# Minibinder interface with the putative integrase of prophage CP-933C

The target is the putative integrase of prophage CP-933C from Xenorhabdus bovienii, or possibly one domain of it.

Target sequence: MAAELNKLSDKKLKALHGKERNVIEFFADGAGLSAKASKVGGISWVFTYRLDGKKLNRLTIGRYPDMPLKQARETRDKCRNWLSSGKDPKLQFNLAMQESLKPVTVKDSIEYWVMYSIR

Starting binder sequence: MSFEELFEYLINERGFSKEEARDALDILEIIKEDEDGNFRVKIELDKDDRTPIIRVYDEDDLNQ

The two are predicted to dock like this:
């Protein structure tokens, strides 16, 4: 059993989601994945990691329930794969985000292109 | 309290495993980078599944 890993459950996430609270809460699933529950009841998935064994980095990889627990864990494992290959998951994730945010080429969101390029 | 002292406190006084304490401290380090000063945190283990929980208390509050 995975007592130190995969600690969250769908039942717990359902109980957390949509519930207002006075404080922000983080729930650690293990291996760098945690759920951040905002005061208004939003849940975002946060991945933490170290590139060179020194500074801790944070990457928000998605939101519950659009990204369910299983997918959040799969994304965490993908990020850990990038780390083992010497790649920064934040850079790799931003490349994927860039691809998904590219505008349709017709006359739509030049606004998207400019905003993405500035970041 | 230093992170090393807090790590030992969580294990010795609050019953965290080493992995649980590490998970909690990594989250605390992230919160410390986000906050500009006065904030309070409460670190617990969930009674049912031992999920480390870090709650952040700040009046102005995390206009993150």
């Amino acid at each position: 059993m995975a007592a130190e890993l995969n600690k969250l459950s769908d039942k717990k996430l359902k109980a957390l989601h949509g519930k207002e609270r006075n404080v922000i809460e983080f729930f650690a699933d293990g291996a760098g994945l945690s759920a951040k529950a905002s005061k208004v009841g939003g849940i975002s998935w946060v991945f933490t990691y170290r590139l060179d064994g020194k500074k801790l980095n944070r990457l928000t990889i998605g939101r519950y329930p659009d990204m369910p627990l299983k997918q959040a864990r799969e994304t965490r494992d993908k990020c850990r794969n990038w780390l083992s290959s010497g790649k920064d998951p934040k850079l790799q994730f931003n490349l994927a985000m860039q691809e998904s945010l590219k505008p349709v080429t017709v006359k739509d969101s030049i606004e998207y292109w400019v905003m993405y390029s500035i970041r | 309290m230093s992170f090393e002292e807090l790590f030992e406190y969580l294990i010795n006084e609050r019953g965290f495993s080493k992995e649980e304490a590490r998970d909690a401290l990594d989250i605390l380090e992230i919160i410390k980078e986000d906050e500009d000063g006065n904030f309070r945190v409460k670190i617990e283990l969930d009674k049912d599944d031992r999920t480390p929980i870090i709650r952040v208390y700040d009046e102005d509050d995390l206009n993150q």

Every structure and every change in binding described here comes from prediction, not from measurement.

## The second helix and second strand

Step 1 replaces I with M at position 30, in the binder's second helix, and E with R at position 33, in the following loop. The pair is expected to help and becomes the running best. M30 keeps the isoleucine's contacts with target T48 and R58, gives up L56, and reaches F26 and V46. Its longer, flexible chain may suit this largely nonpolar patch. E33 only grazes the target, whereas R33 hydrogen-bonds to the backbone of target L56, although it sits near the like charge of K55. Either replacement could account for the gain.

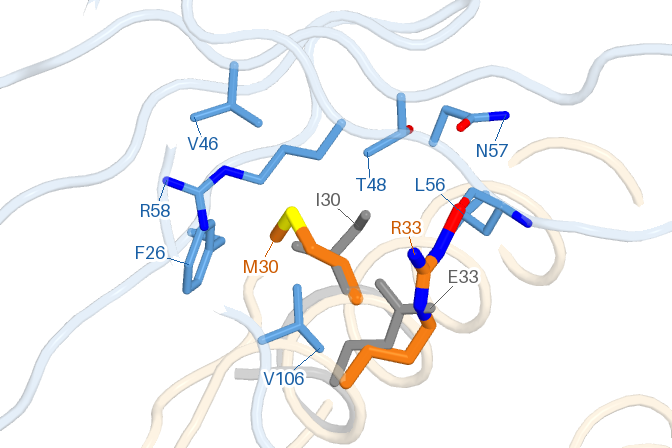
I to M at 30 and E to R at 33 near target F26, V46, T48, L56 and R58, with the old binder laid onto the new pose, old side chains gray, new ones orange and target residues blue. The close-ups each come from a single predicted structure, whose polar contacts are dashed; the text follows the consensus of the predictions, so the two can differ.

Step 2 combines R to Y at position 14, in the first helix, with R to V at position 55, in the second strand. These are expected to hurt greatly, so the running best stands. Neither residue at 14 contacts the target steadily. Binder R55 lies against target V23 and E25 and forms a salt bridge with E25, while the short, uncharged valine retains only V23. The pose shifts, and binder D26 loses its salt bridge to target R50. The missing charge at 55 is a plausible cause.

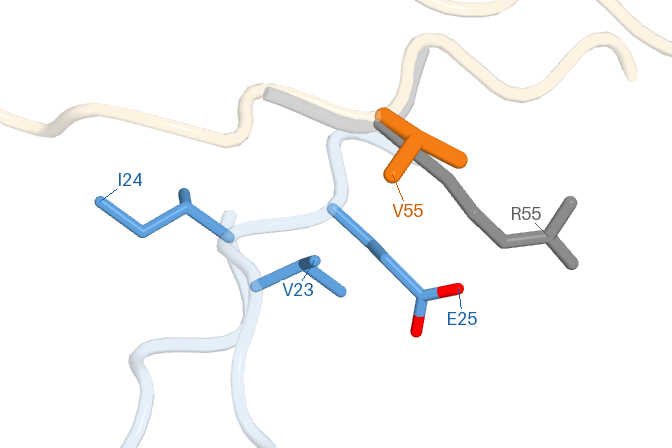
R to V at 55 beside target V23, I24 and E25.

Step 3 makes E to V at position 19 in the second helix, I to V at 31 in the adjoining loop, and T to I at 51 in the second strand. The set is expected to help and is carried forward as the running best. V19 still rests on target E4 but removes a meeting of negative charges, and V31 loses contact with target F26. Whereas T51 packs only against target F27, I51 also meets L8, K7 and K12, whose hydrocarbon portions suit a nonpolar neighbor.

The pose moves as well. Binder Y57 gains a backbone hydrogen bond to target K39, and binder E59 settles against target I24 and pairs with K36. Binder R33 and D34 lose their links to target L56 and R58. Charge relief and wider packing may both contribute.

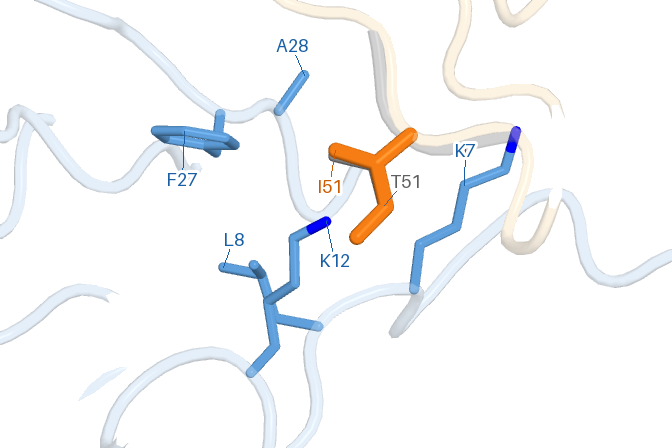
T to I at 51 among target K7, L8, K12, F27 and A28.

## Along the strand pairing

Step 4 brings V to L at position 56, at the end of the second strand, and D to N at 58, in the loop beyond. This is expected to hurt and is not kept. The leucine preserves the backbone hydrogen bond to target I24 and the contact with F26, and adds packing on I24. The neutral asparagine, however, cannot maintain the salt bridge to target K39. Binder Y57 and E59 also lose their recently gained contacts, suggesting that the loop loosens.

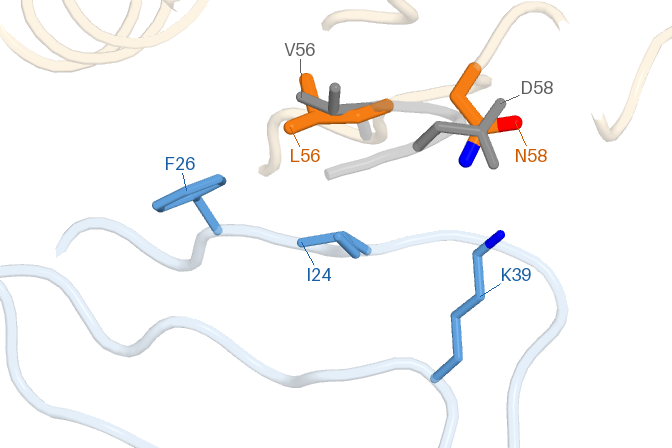
V to L at 56 and D to N at 58 with target I24, F26 and K39.

In step 5, P to G at position 52 and I to V at 54, both in the second strand, join D to N at 58. They are expected to hurt substantially, leaving the running best unchanged. The backbone bonds to target A28 and F26 survive, but glycine lacks the proline ring that packs on A28 and may make the strand more flexible. The salt bridge to target K39 disappears again, as does that between binder D49 and target K12.

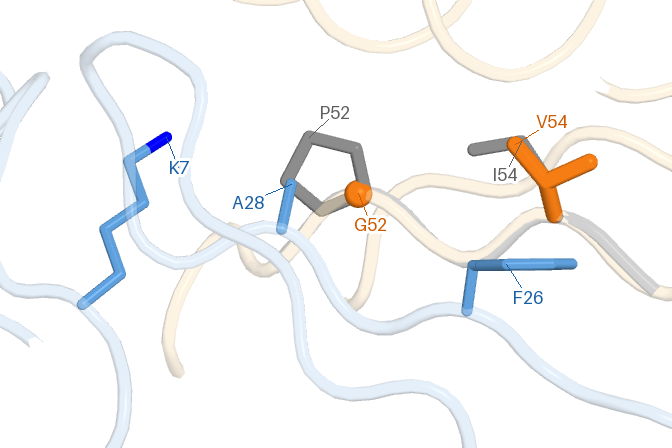
P to G at 52 and I to V at 54 near target K7, F26 and A28.

Step 6 tests I to M at position 54, V to W at 56, and L to E at 62 in the binder's tail. The combination is expected to hurt badly and is dropped. Backbone pairing persists at 54 and 56, but neither W56 nor E62 packs on target F26 as its predecessor does. Tryptophan may be too bulky here, and glutamate is a poor partner for a nonpolar ring.

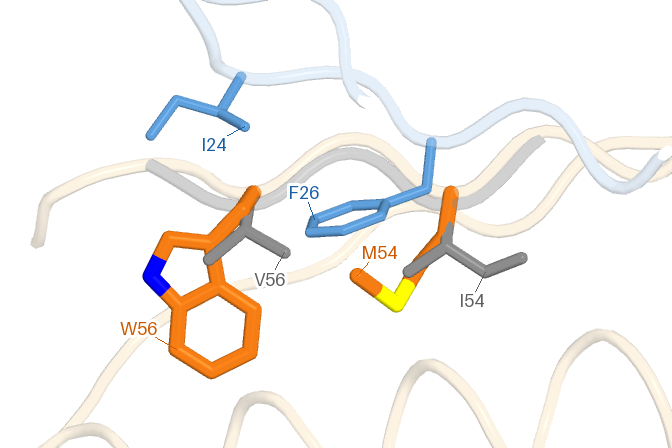
V to W at 56 and I to M at 54 beside target I24 and F26.

Step 7 pairs I to R at position 54 with Q to N at the terminal position 64. These are expected to hurt severely and are discarded. No reliable binding arrangement emerges, so the new contacts are unknown. Binder Q64 only brushes the target, whereas I54 bonds to target F26 through its backbone, in the middle of the strand pairing. A long, charged side chain there may disturb the strand or the binder's fold.

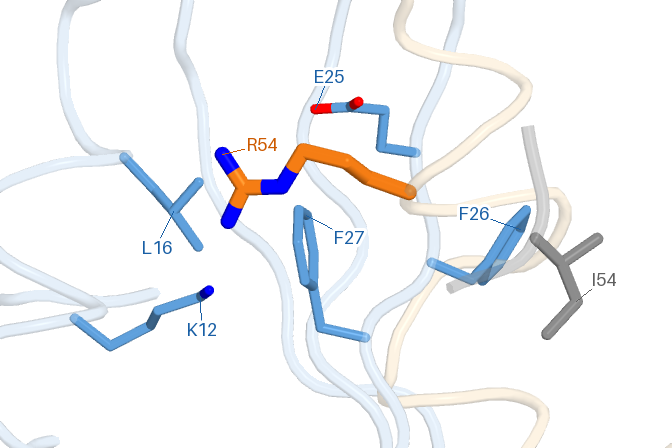
I to R at 54 near target E25, F26 and F27, with the variant laid onto the earlier pose.

## Around position 51 and the C-terminal loop

Step 8 introduces D to G at position 23 and E to D at 29, both in the second helix, with I to F at 51. A large loss is expected, and the running best is retained. F51 meets the same target residues as isoleucine, D29 keeps the salt bridge to target R50, and position 23 has only marginal contact either way. These contacts explain little, although binder D26 and D49 lose their salt bridges. Glycine may weaken the helix, or the larger ring may displace its neighbors.

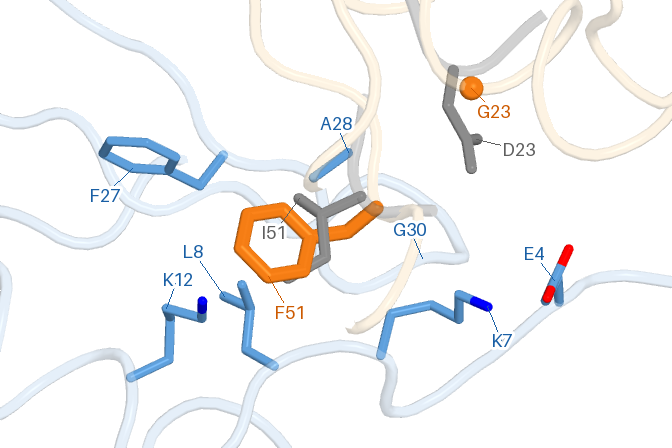
I to F at 51 and D to G at 23 near target E4, K7, L8, K12, F27 and A28.

Step 9 applies V to E at position 19, I to T at 51 and D to T at 58. It is expected to hurt and is not adopted. The negative charge returns beside target E4, and T51 again packs only on target F27. T58 has no steady contact, and binder D61 pairs with target K39 instead in a shifted pose. The result fits the interpretation of step 3, but the change at 58 prevents a clean comparison.

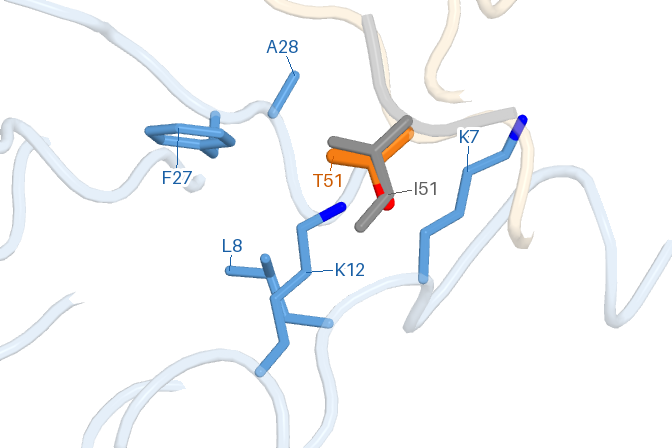
I to T at 51 among target K7, L8, K12, F27 and A28.

Step 10 makes D to N at position 58 and E to Q at 59. These replacements are expected to hurt, so both acids stay in the running best. The amides have nearly the same shapes but no charge, and the salt bridges to target K39 and K36 vanish, along with binder Y57's backbone bond to K39. This suggests that negative charge helps hold the loop against the lysines.

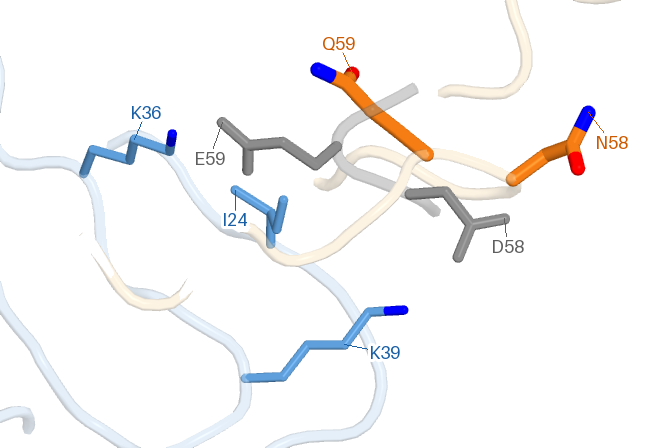
E to Q at 59 and D to N at 58 near target I24, K36 and K39.

Step 11 places I to W at position 51 alongside P to M at 52. The pair is expected to hurt greatly and is set aside. W51 reaches target L16 but leaves K7, while M52 loses both the backbone bond and the packing with target A28. Binder E20 and D46 also lose their salt bridges to target K7 and K12. The larger side chains may push this end of the strand out of place.

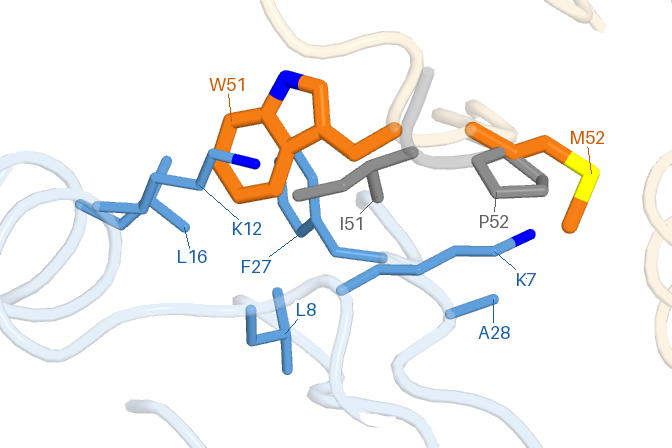
I to W at 51 and P to M at 52 with target K7, L8, K12, L16, F27 and A28.

Step 12 alters the tail, with N to T at position 63 and Q to W at 64. This is expected to hurt, and the running best holds. W64 packs against target K36 and R58, where glutamine makes only glancing contacts, but T63 loses the asparagine's backbone hydrogen bond to R58. Packing at a probably mobile chain end may not repay that loss.

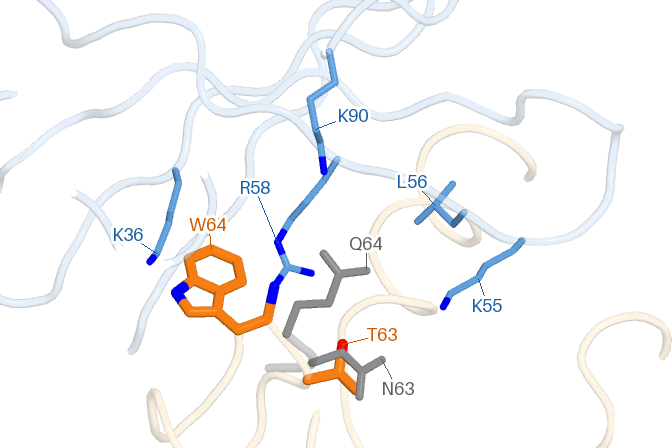
Q to W at 64 and N to T at 63 near target K36, K55, L56, R58 and K90.

## Helix, strand and flanking charges

Step 13 combines D to M at position 26, M to L at 30 and I to R at 54. It is expected to hurt severely and is not carried forward. The binder has no dependable placement. Methionine removes the acid that pairs with target R50, and leucine changes the shape presented to target F26, V46, T48 and R58. Arginine at 54 is shared with step 7, making it a likely contributor and leaving the other replacements hard to judge.

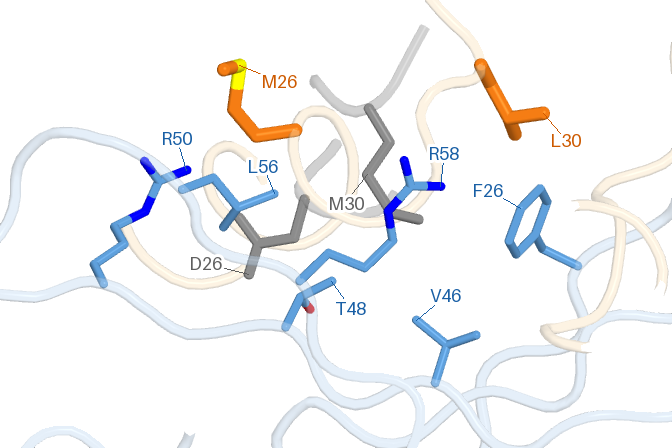
M to L at 30 and D to M at 26 near target F26, V46, T48, R50, L56 and R58, with the variant laid onto the earlier pose.

Step 14 makes D to E at position 49, in the loop before the second strand, with I to W at 51 and R to H at 55. The set is expected to hurt substantially and is dropped. Despite keeping its charge, E49 loses the salt bridge to target K12. W51 gains a hydrogen bond to the backbone of target K7 but leaves F27. H55 keeps its packing but offers target E25 a hydrogen bond in place of a salt bridge. Each change gives something up, and their effects cannot be separated.

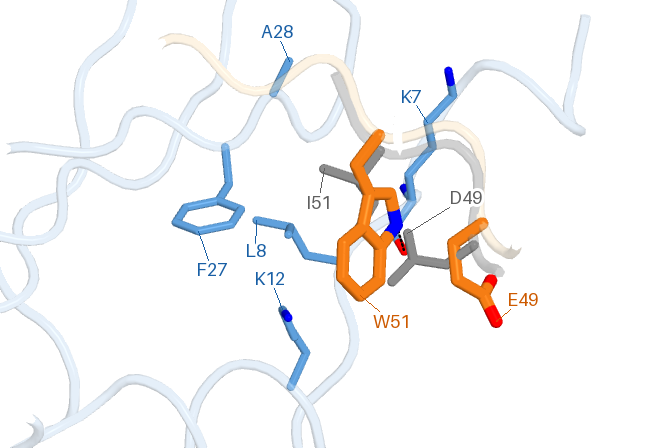
I to W at 51 and D to E at 49 with target K7, L8, K12, F27 and A28.

Step 15 involves E to D at position 20 in the second helix, D to Y at 46 in the first strand, and L to Y at 62. These are expected to hurt badly, leaving the running best in place. D20 keeps the salt bridge to target K7 and avoids E4, and Y62 extends its packing from target F26 to I24 and K36. However, Y46 cannot form the salt bridge to target K12. The pose shifts, breaking the links from binder R50, Y57 and E59 to target K7, K39 and K36, which may outweigh the added packing.

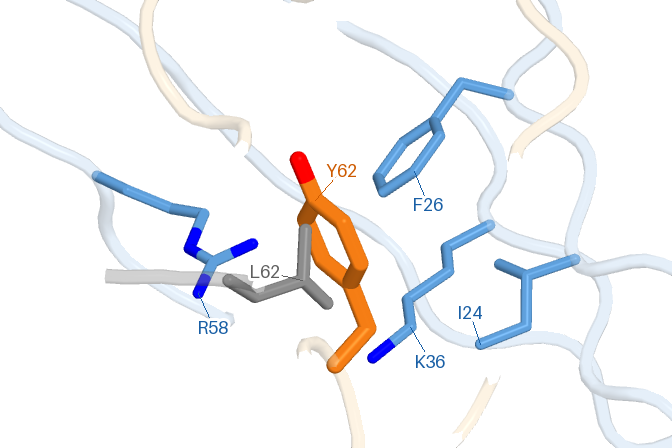
L to Y at 62 near target I24, F26, K36 and R58, with the old binder laid onto the new pose.

Step 16 introduces I to M at position 27 in the second helix, I to E at 51 and I to L at 53. A severe loss is expected, and none is kept. The complex cannot be modelled with confidence. In the running best, binder I27 rests on target F26 and A28, while I51 and I53 both meet target F27. Placing a charge beside target L8 and F27 is plausibly costly despite the nearby lysines, though the other replacements may matter too.

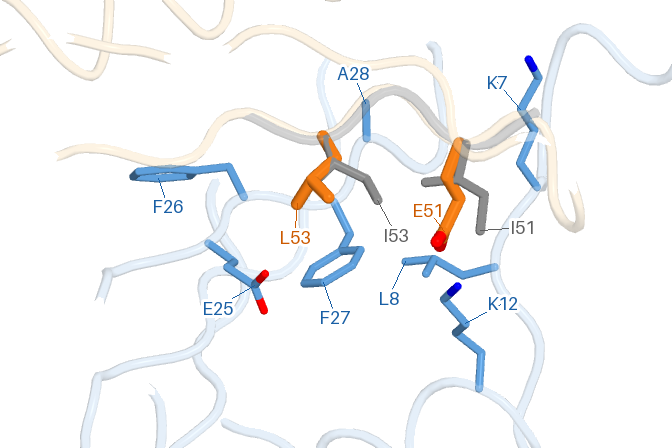
I to E at 51 and I to L at 53 near target K7, L8, K12, F26 and F27, with the variant laid onto the earlier pose.

Step 17 makes I to Y at position 53, V to F at 56 and D to E at 58. The combination is expected to hurt greatly and is not adopted. Each new residue keeps its predecessor's contacts, with target F27, I24 and F26, and K39 respectively. Yet the pose shifts, and binder D49, Y57 and E59 lose contacts with target K12, K39 and I24. The added bulk may spoil the overall fit.

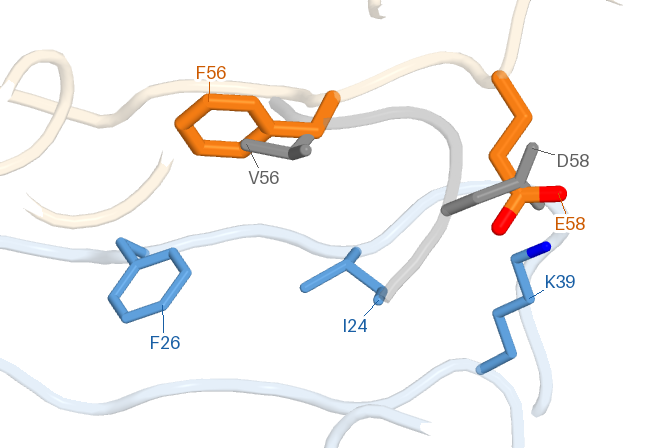
V to F at 56 and D to E at 58 with target I24, F26 and K39.

## The interface as a whole

The best design overall comes from step 3 and carries V19, M30, V31, R33 and I51. It is predicted to bind far better than the starting binder, and its interface is modelled with confidence.

Final binder sequence: MSFEELFEYLINERGFSKVEARDALDILEMVKRDEDGNFRVKIELDKDDRIPIIRVYDEDDLNQ

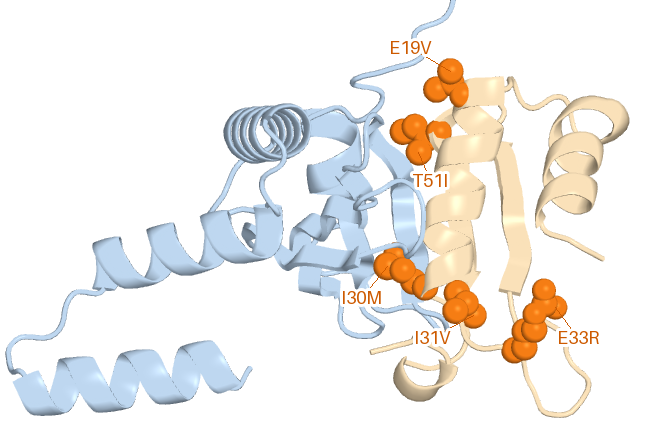
The final complex, with the target pale blue, the binder pale orange and side chains that differ from the start as orange spheres.

The predictions favor a binder strand that pairs with target A28, F26 and I24 through the backbone at positions 52, 54 and 56. They favor proline at 52 and medium-sized aliphatic side chains around it: I51 against target L8 and F27, I53 on F27, I54 within the strand, and V56 on F26. Binder I27, M30 and L62 add nonpolar cover on target F26.

Around this center, the predictions favor complementary charges. Binder D26 and E29 face target R50, D46 and D49 face K12, and E20 faces K7. Binder D58 and E59 meet target K39 and K36, and binder R55 meets target E25. An uncharged residue at 19 appears to suit target E4.

Because replacements come in groups, individual preferences remain inferences. The predictions argue against aromatic bulk at 51, 53 or 56, charge at 51 or 54, glycine or methionine at 52, and removal of the charges that form salt bridges.